The target is acylphosphatase from Burkholderia ambifaria.

Target sequence: MSRNELDERIETYYVRVRGVVQGVGFRHATVREAHALKLRGWVANLEDGSVEAMIQGPGAQIDRMLAWLRHGPPAARVTEVTFEERLIERRFDRFQQQ

Starting minibinder sequence: DLLEFLRRSGRTHQVFTQAQFAAMYRARDAGRPPPARAPPGLPPLDDAELAEFFRPVREAYRQLPGNPRFTFRLDPQ

Predicted complex (target, then binder):
Amino acid sequence: MSRNELDERIETYYVRVRGVVQGVGFRHATVREAHALKLRGWVANLEDGSVEAMIQGPGAQIDRMLAWLRHGPPAARVTEVTFEERLIERRFDRFQQQ
Amino acid sequence: DLLEFLRRSGRTHQVFTQAQFAAMYRARDAGRPPPARAPPGLPPLDDAELAEFFRPVREAYRQLPGNPRFTFRLDPQ
Repeated sequence: MSRNELDERIETYYVRVRGVVQGVGFRHATVREAHALKLRGWVANLEDGSVEAMIQGPGAQIDRMLAWLRHGPPAARVTEVTFEERLIERRFDRFQQQ
Repeated sequence: DLLEFLRRSGRTHQVFTQAQFAAMYRARDAGRPPPARAPPGLPPLDDAELAEFFRPVREAYRQLPGNPRFTFRLDPQ
């Protein structure tokens, strides 16, 4: 365990958002929110109409992002948010739309 | 407490309605055990309350075996 891991705790979550969430600016708004919260990762559309994201950063900022994902941008109608911790070694250096 | 409540479910995928989450938060805030069932029509948590409650839920789940998943189901209007 490195000394850097003891100084700051970085967590990674895989998220799936369902509802009326494509074609409503959801991915763009997610990128803006992630930047405001200083989170890293990515957001993408899935073929079944849902949105998926990987979010990485301090737990407090992740909690805020998860709460925001409950509603998304004004045009979205979110019905479910699923999240799961991912134990990965990769550190993202930005948050981008895919 | 919250950890014991989650441990008793025994599931790797938990589905919570907004009403259940609100009931759990308000019970915890009042120092009471989580109710087995949320009262009907319970208002959802606002963003700040929800973010505040996500942390202890996530921390409790890190202590459970497996790779548990949450689904937060929003009630229809």

All structures and binding outcomes described here are computational predictions, not measurements.

The first trial applies D46Y/R58V to the starting binder. Its loop residue Asp46 only grazes target Arg70, while Arg58, in helix 3, forms salt bridges with target Glu11 and Asp63 and hydrogen bonds with Tyr13 and the Gly59 backbone. With D46Y/R58V, the binder is predicted to bind far less tightly, and no reliable complex emerges. Valine lacks both the reach and the charge of arginine, a plausible cause, although either swap could be responsible. The starting design remains the parent sequence, the best so far and the basis for the next trial.

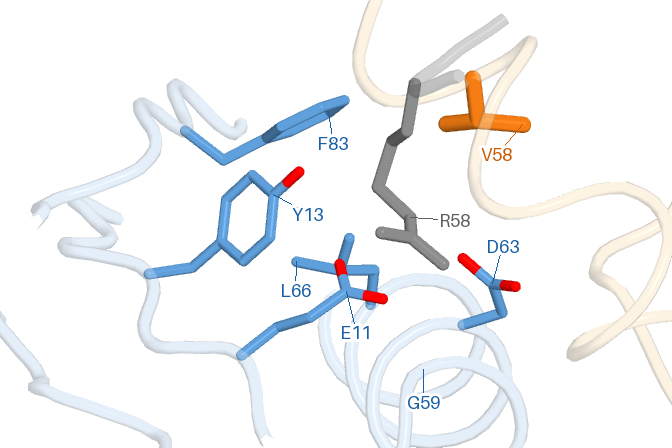
R58V overlaid on the parent's pose, with the old side chain in gray, the new one in orange, and target residues including Glu11, Tyr13 and Asp63 in blue. Here and below, any dashes link polar atoms that lie close in one sampled model; only those that persist from model to model count as bonds in the text.

Trial 2 makes the swap R58K, changing the same binder arginine that bridges target Glu11 and Asp63. The predicted effect on affinity is beneficial, and Lys58 enters the parent sequence. Lysine keeps both salt bridges, the bond to the target's Gly59 backbone and the packing against Tyr13, losing only the hydrogen bond to Tyr13. A long, positive side chain seems to suit this acidic patch, but the contacts do not explain lysine's advantage here.

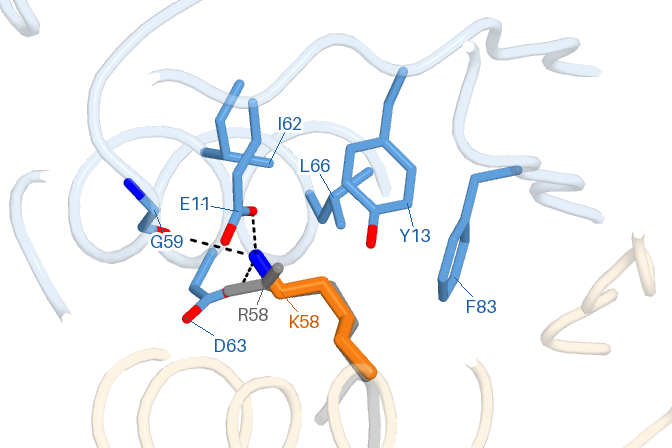
R58K beside target Glu11, Tyr13, Gly59 and Asp63.

Trial 3 is L50A/F72Y. Binder Leu50, in helix 3, rests against target Ala67 and Arg70; binder Phe72, in strand 2, also touches Arg70 and pairs with the backbone of target Val81. With both swaps applied, binding is expected to be enhanced, and both are kept. Tyr72 retains the old contacts and adds a hydrogen bond to Arg70, while Ala50 only brushes the target. Arg70 also gains a bond to the backbone of binder Asp46 and loses one to binder Gln18. The new hydroxyl may help hold this arginine, though the trial cannot separate the two swaps.

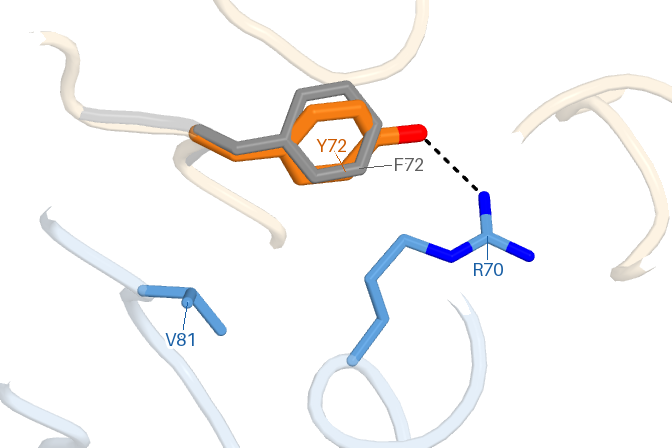
F72Y with target Arg70 and Val81.

In trial 4, L45M/A51H changes binder Leu45, a loop residue whose backbone bonds to target Arg70, and binder Ala51, which lies in helix 3 against target Asp63 and Arg64. The variant shows greatly reduced predicted binding and is set aside. It has no dependable placement on the target. Histidine may be too bulky where the two helices meet, but the methionine could also contribute.

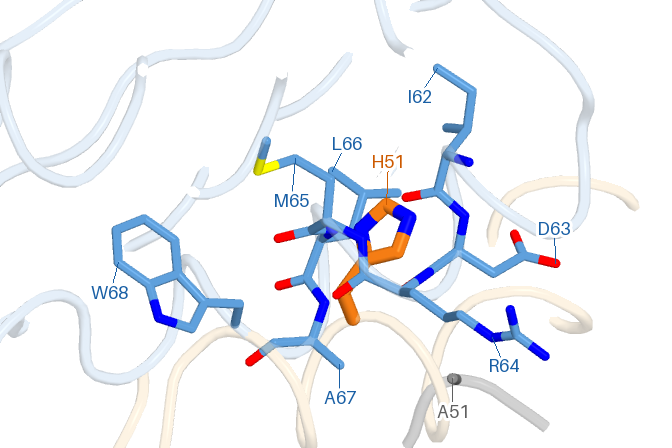
A51H overlaid on the parent's pose, near target Asp63, Arg64 and Ala67.

Trial 5 tests K58V/L74S. Binder Lys58 serves the acidic patch, and the binder's loop residue Leu74 touches target Arg70, Val78, Thr79 and Glu80, pairing with the Thr79 backbone. Relative to the parent sequence, predicted binding deteriorates, so neither swap is kept. Val58 scarcely reaches target Tyr13 and Phe83, and binder Arg55 takes over the links to target Glu11 and Gly59. Ser74 holds on to Thr79 and bonds to the Val78 backbone, but packs less widely. The lost charge, the lost packing or both may outweigh these gains.

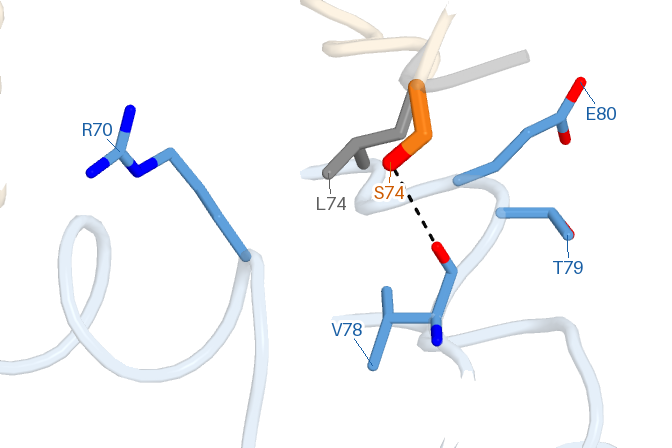
L74S with target Arg70, Val78, Thr79 and Glu80.

Trial 6 applies L45Y alone, at the binder loop position whose backbone bonds to target Arg70. With this swap, the modelled binder appears to bind far less tightly, and leucine stays. The backbone bond survives, and binder Ala50 and Phe54 gain some packing, but binder Tyr72 loses its hydrogen bond to Arg70. The large ring may disturb the arrangement around that arginine.

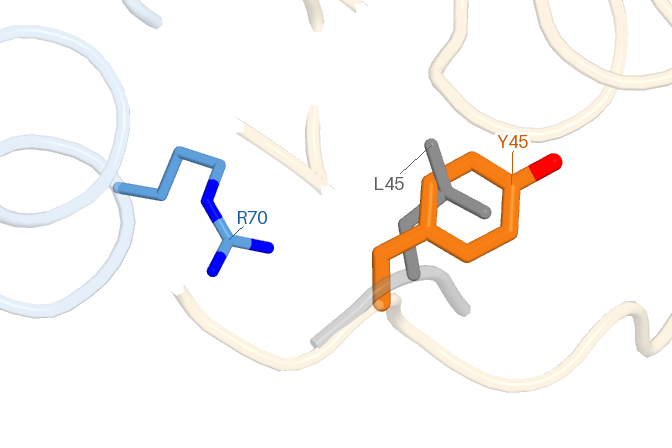
L45Y near target Arg70.

Trial 7 makes the swap A50R in helix 3, where the binder's alanine lightly touches target Ala67 and Arg70. The expected effect on affinity is strongly detrimental, and the parent sequence stands. No well-defined complex is predicted. A long, positive side chain here would probably crowd and repel target Arg70.

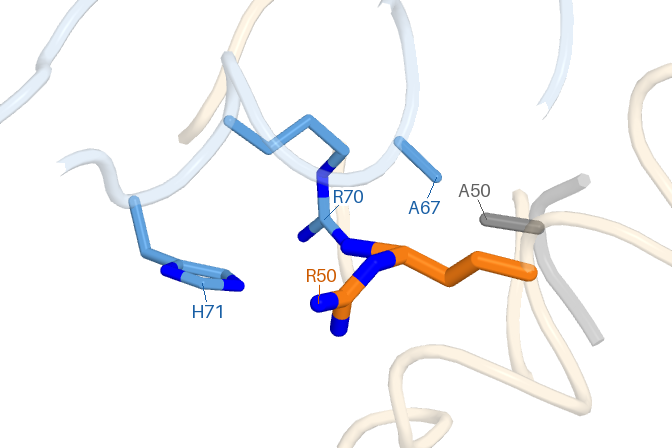
A50R beside target Ala67, Arg70 and His71.

Trial 8, L74P, replaces the binder leucine that touches target Arg70 and Val78 through Glu80. With L74P applied, binding is predicted to be enhanced, and Pro74 is carried forward. Proline still lies against target Val78 and Thr79, although the backbone bond to Thr79 is gone. Elsewhere, binder Ala50 settles against target Ala67, and binder Phe54 against target Arg70. Proline's ring restricts the backbone and may hold the end of strand 2 in a suitable shape.

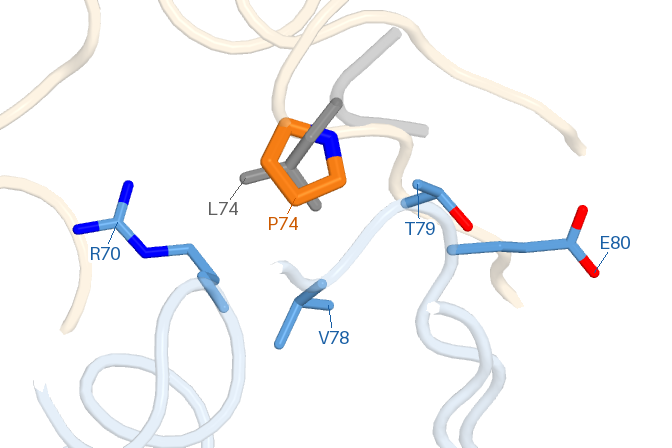
L74P with target Arg70, Val78, Thr79 and Glu80.

Trial 9, A50Q/K58T, alters two residues of the binder's helix 3: Ala50, now seated against target Ala67 and Arg70, and Lys58, which bridges target Glu11 and Asp63. The variant shows much weaker computed binding and is dropped. Its position on the target is uncertain. Glutamine may crowd a snug site, and threonine cannot form the salt bridges, but their shares in the loss are unknown.

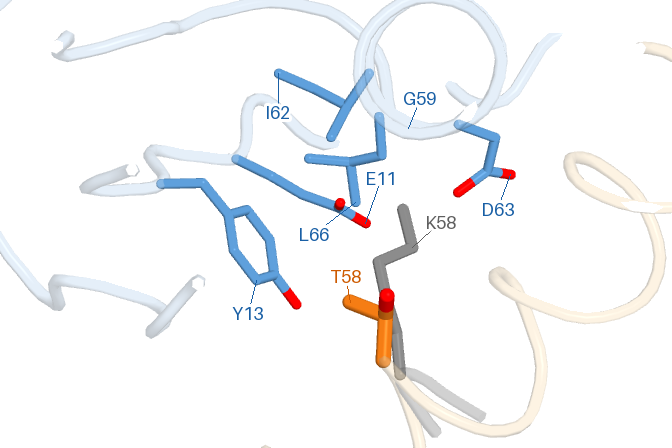
K58T overlaid on the parent's pose, facing target Glu11, Tyr13 and Asp63.

Trial 10 changes strand 2 with F70L/T71N. Binder Phe70 packs against target Phe83 and pairs with its backbone, while binder Thr71 touches target Glu80 and hydrogen-bonds to Thr82. Relative to the parent sequence, predicted binding deteriorates sharply, and both swaps are discarded. No trustworthy pose results. Phenylalanine and threonine both suit strands, so replacing them may weaken the pairing with the target's strand as well as the side-chain contacts.

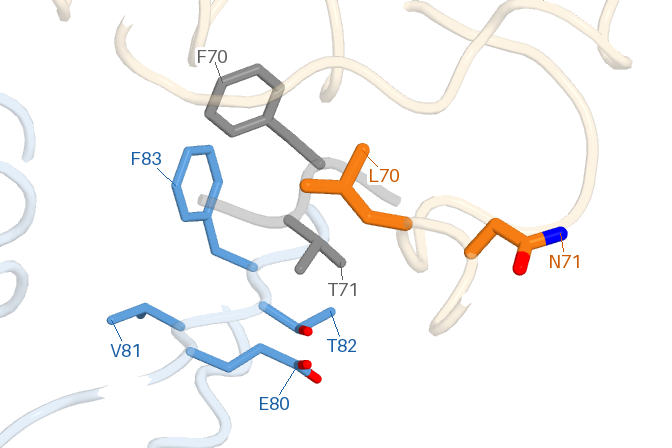
F70L/T71N overlaid on the parent's pose, along target Glu80 through Phe83.

In trial 11, K58V/R73N removes two positive charges from the binder: Lys58, paired with target Glu11 and Asp63, and Arg73 of strand 2, paired with target Glu80. With these swaps, the binder is predicted to bind far less tightly, and the parent sequence is retained. The variant cannot be placed reliably. Losing salt bridges at two separate sites is a likely cause, though neither swap is isolated.

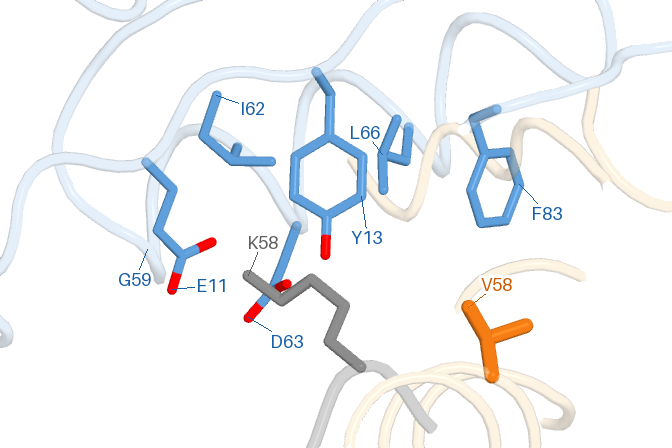
K58V overlaid on the parent's pose, near target Glu11, Tyr13 and Asp63.

Trial 12, K58R, returns arginine to the binder position where lysine engages target Glu11, Tyr13, Gly59 and Asp63. The computed effect on affinity is strongly detrimental, so the parent sequence is unchanged. Yet Arg58 keeps all those contacts, adding a hydrogen bond to Tyr13 and packing against target Phe83. The direction agrees with trial 2, and again the contacts offer no explanation.

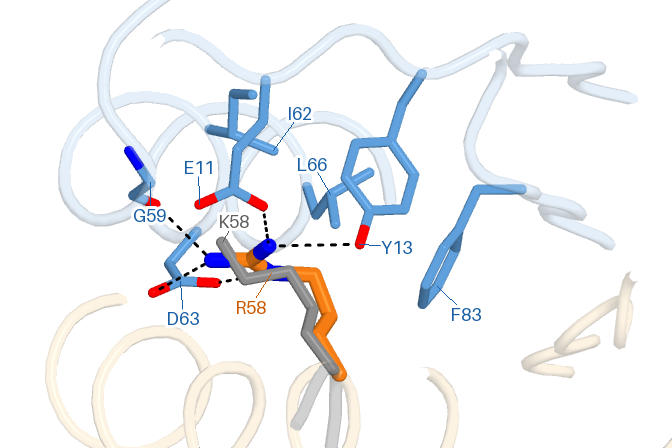
K58R with target Glu11, Tyr13, Asp63 and Phe83.

Trial 13, L45S, puts a small polar residue in place of the binder leucine whose backbone bonds to target Arg70. With L45S applied, binding is expected to be greatly reduced, and the swap is rejected. No convincing complex forms. Since serine and tyrosine both fare poorly, leucine's side chain may shape the loop that presents this backbone to the target.

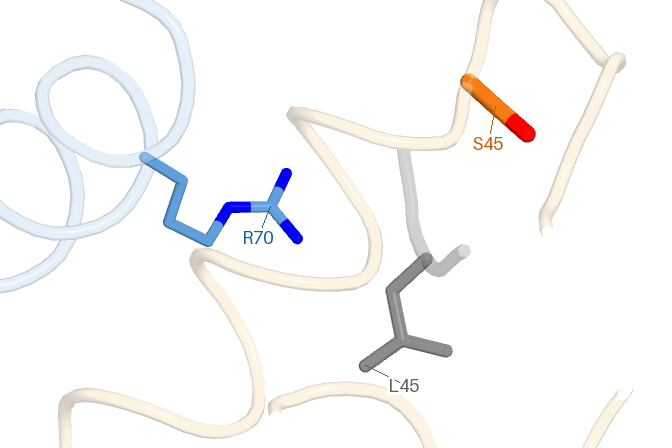
L45S overlaid on the parent's pose, near target Arg70.

Trial 14 is D47L/N67G. Binder Asp47, in helix 3, forms a salt bridge with target Arg70, bonds to His71 and touches Ala67; the binder's loop residue Asn67 bonds to target Glu84. The variant shows far weaker predicted binding and is not kept. Its pose is unresolved. Leucine cannot balance the charge of Arg70, and glycine may loosen the loop, so either could account for the result.

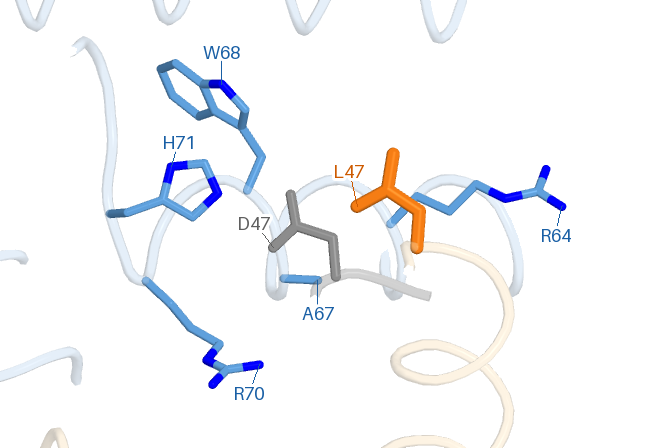
D47L beside target Ala67, Arg70 and His71.

Trial 15, R62E, reverses a charge in helix 3, where binder Arg62 forms salt bridges with target Glu11 and Glu85. Relative to the parent sequence, modelled binding deteriorates severely, and arginine stays. No reliable bound structure is found. A glutamate between two target glutamates probably turns attraction into repulsion.

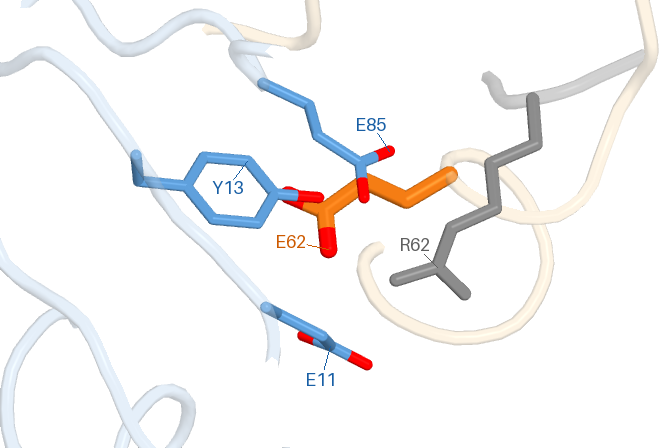
R62E overlaid on the parent's pose, with target Glu11, Tyr13 and Glu85.

Trial 16, Y72F, removes the hydroxyl from binder Tyr72, a residue that bonds to and packs against target Arg70 and pairs with the Val81 backbone. With Y72F, the modelled binder appears to bind far less tightly, so tyrosine is retained. Phe72 makes no consistent contact, and binder Asn67 and Arg69 lose their hold on target Glu84 and Thr82, respectively. This single swap suggests that the hydroxyl helps anchor strand 2, at least in this sequence, since the starting design docks without it.

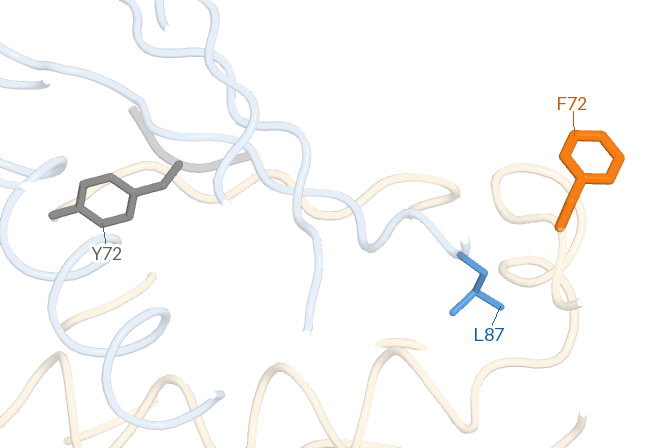
Y72F with the parent overlaid on the variant's pose, showing target Leu87.

Trial 17 applies K58R/Y61L to helix 3. Binder Lys58 bridges target Glu11 and Asp63, whereas binder Tyr61 has no lasting contact with the target. The predicted effect on affinity is beneficial, and both swaps join the parent sequence. Leu61 packs against target Phe83. Arg58 keeps the salt bridges and the Gly59 bond, hydrogen-bonds to target Tyr13, and extends its packing to target Ile62 and Phe83. Binder Asn67 shifts from target Glu84 to the Glu85 backbone. Only Y61L separates this variant from that of trial 12, so leucine makes the difference when arginine is present, perhaps by letting both side chains fit around Phe83.

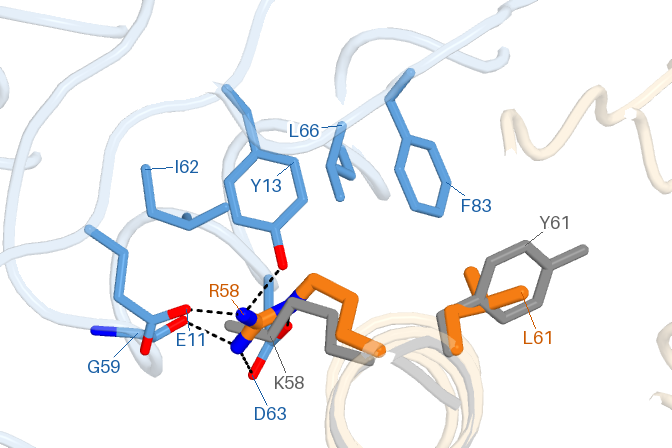
K58R/Y61L with target Glu11, Tyr13, Ile62, Asp63 and Phe83.

Trial 18 tests D46I/F70Y. The backbone of binder Asp46 bonds to target Arg70, and binder Phe70 both packs and pairs with target Phe83. With these swaps applied, binding is predicted to be greatly reduced, and neither is adopted. Ile46 only skims Arg70; Tyr70 still touches Phe83 but loses the backbone pairing; and binder Asn67 lets go of target Glu85. These lost hydrogen bonds may explain the decline, without showing which swap causes it.

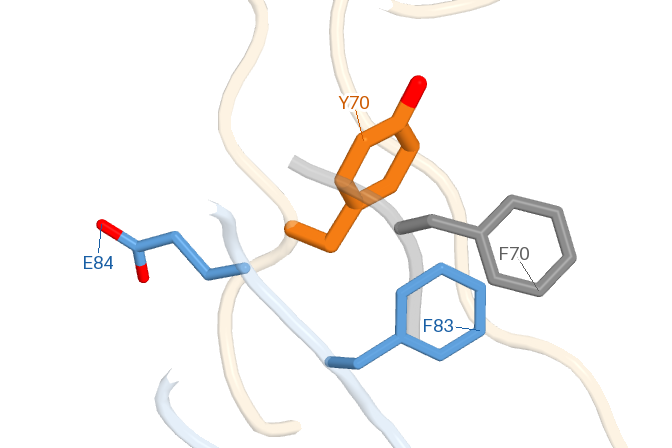
F70Y with the parent overlaid on the variant's pose, showing target Phe83 and Glu84.

The best design overall comes from trial 17 and is predicted to bind far better than the start. It carries L50A/Y61L/F72Y/L74P, with position 58 back at its original arginine.

Final sequence: DLLEFLRRSGRTHQVFTQAQFAAMYRARDAGRPPPARAPPGLPPLDDAEAAEFFRPVREALRQLPGNPRFTYRPDPQ

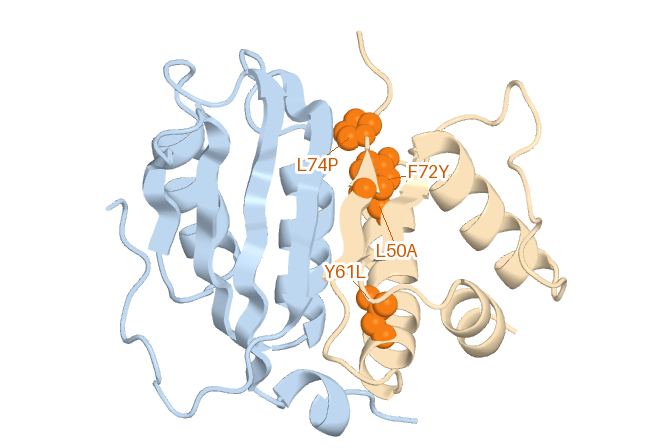
The final complex, with the target in pale blue, the binder in pale orange, and side chains that differ from the start as orange spheres.

The predictions favor a binder that engages three parts of this target. The first is Arg70, surrounded by the binder's acidic Asp47, the hydroxyl-bearing ring of Tyr72, and the backbones of Leu45 and Asp46. Nearby, small alanines at binder positions 50 and 51 and the aromatic Phe54 fit against the target's helix.

The second is the acidic surface of target Glu11, Asp63 and Glu85, which favors long, positive side chains at binder positions 58 and 62. The choice at 58 depends on its neighbor: lysine fares better beside Tyr61, but arginine with Leu61 is the best combination tried.

The third is the target's strand from Val78 to Phe83. Binder Phe70 and Tyr72 pair with its backbone, Thr71 and Arg73 supply a hydrogen bond and a salt bridge, and the compact, rigid Pro74 packs at one end.

On the evidence of single swaps, the predictions disfavor tyrosine or serine at binder position 45, arginine at 50, a negative charge at 62, and loss of the hydroxyl at 72. Short, uncharged residues at 58, histidine at 51, and the replacements tried at 46, 47, 67, 70, 71 and 73 also look unfavorable, though less certainly, because each is tested only alongside another swap.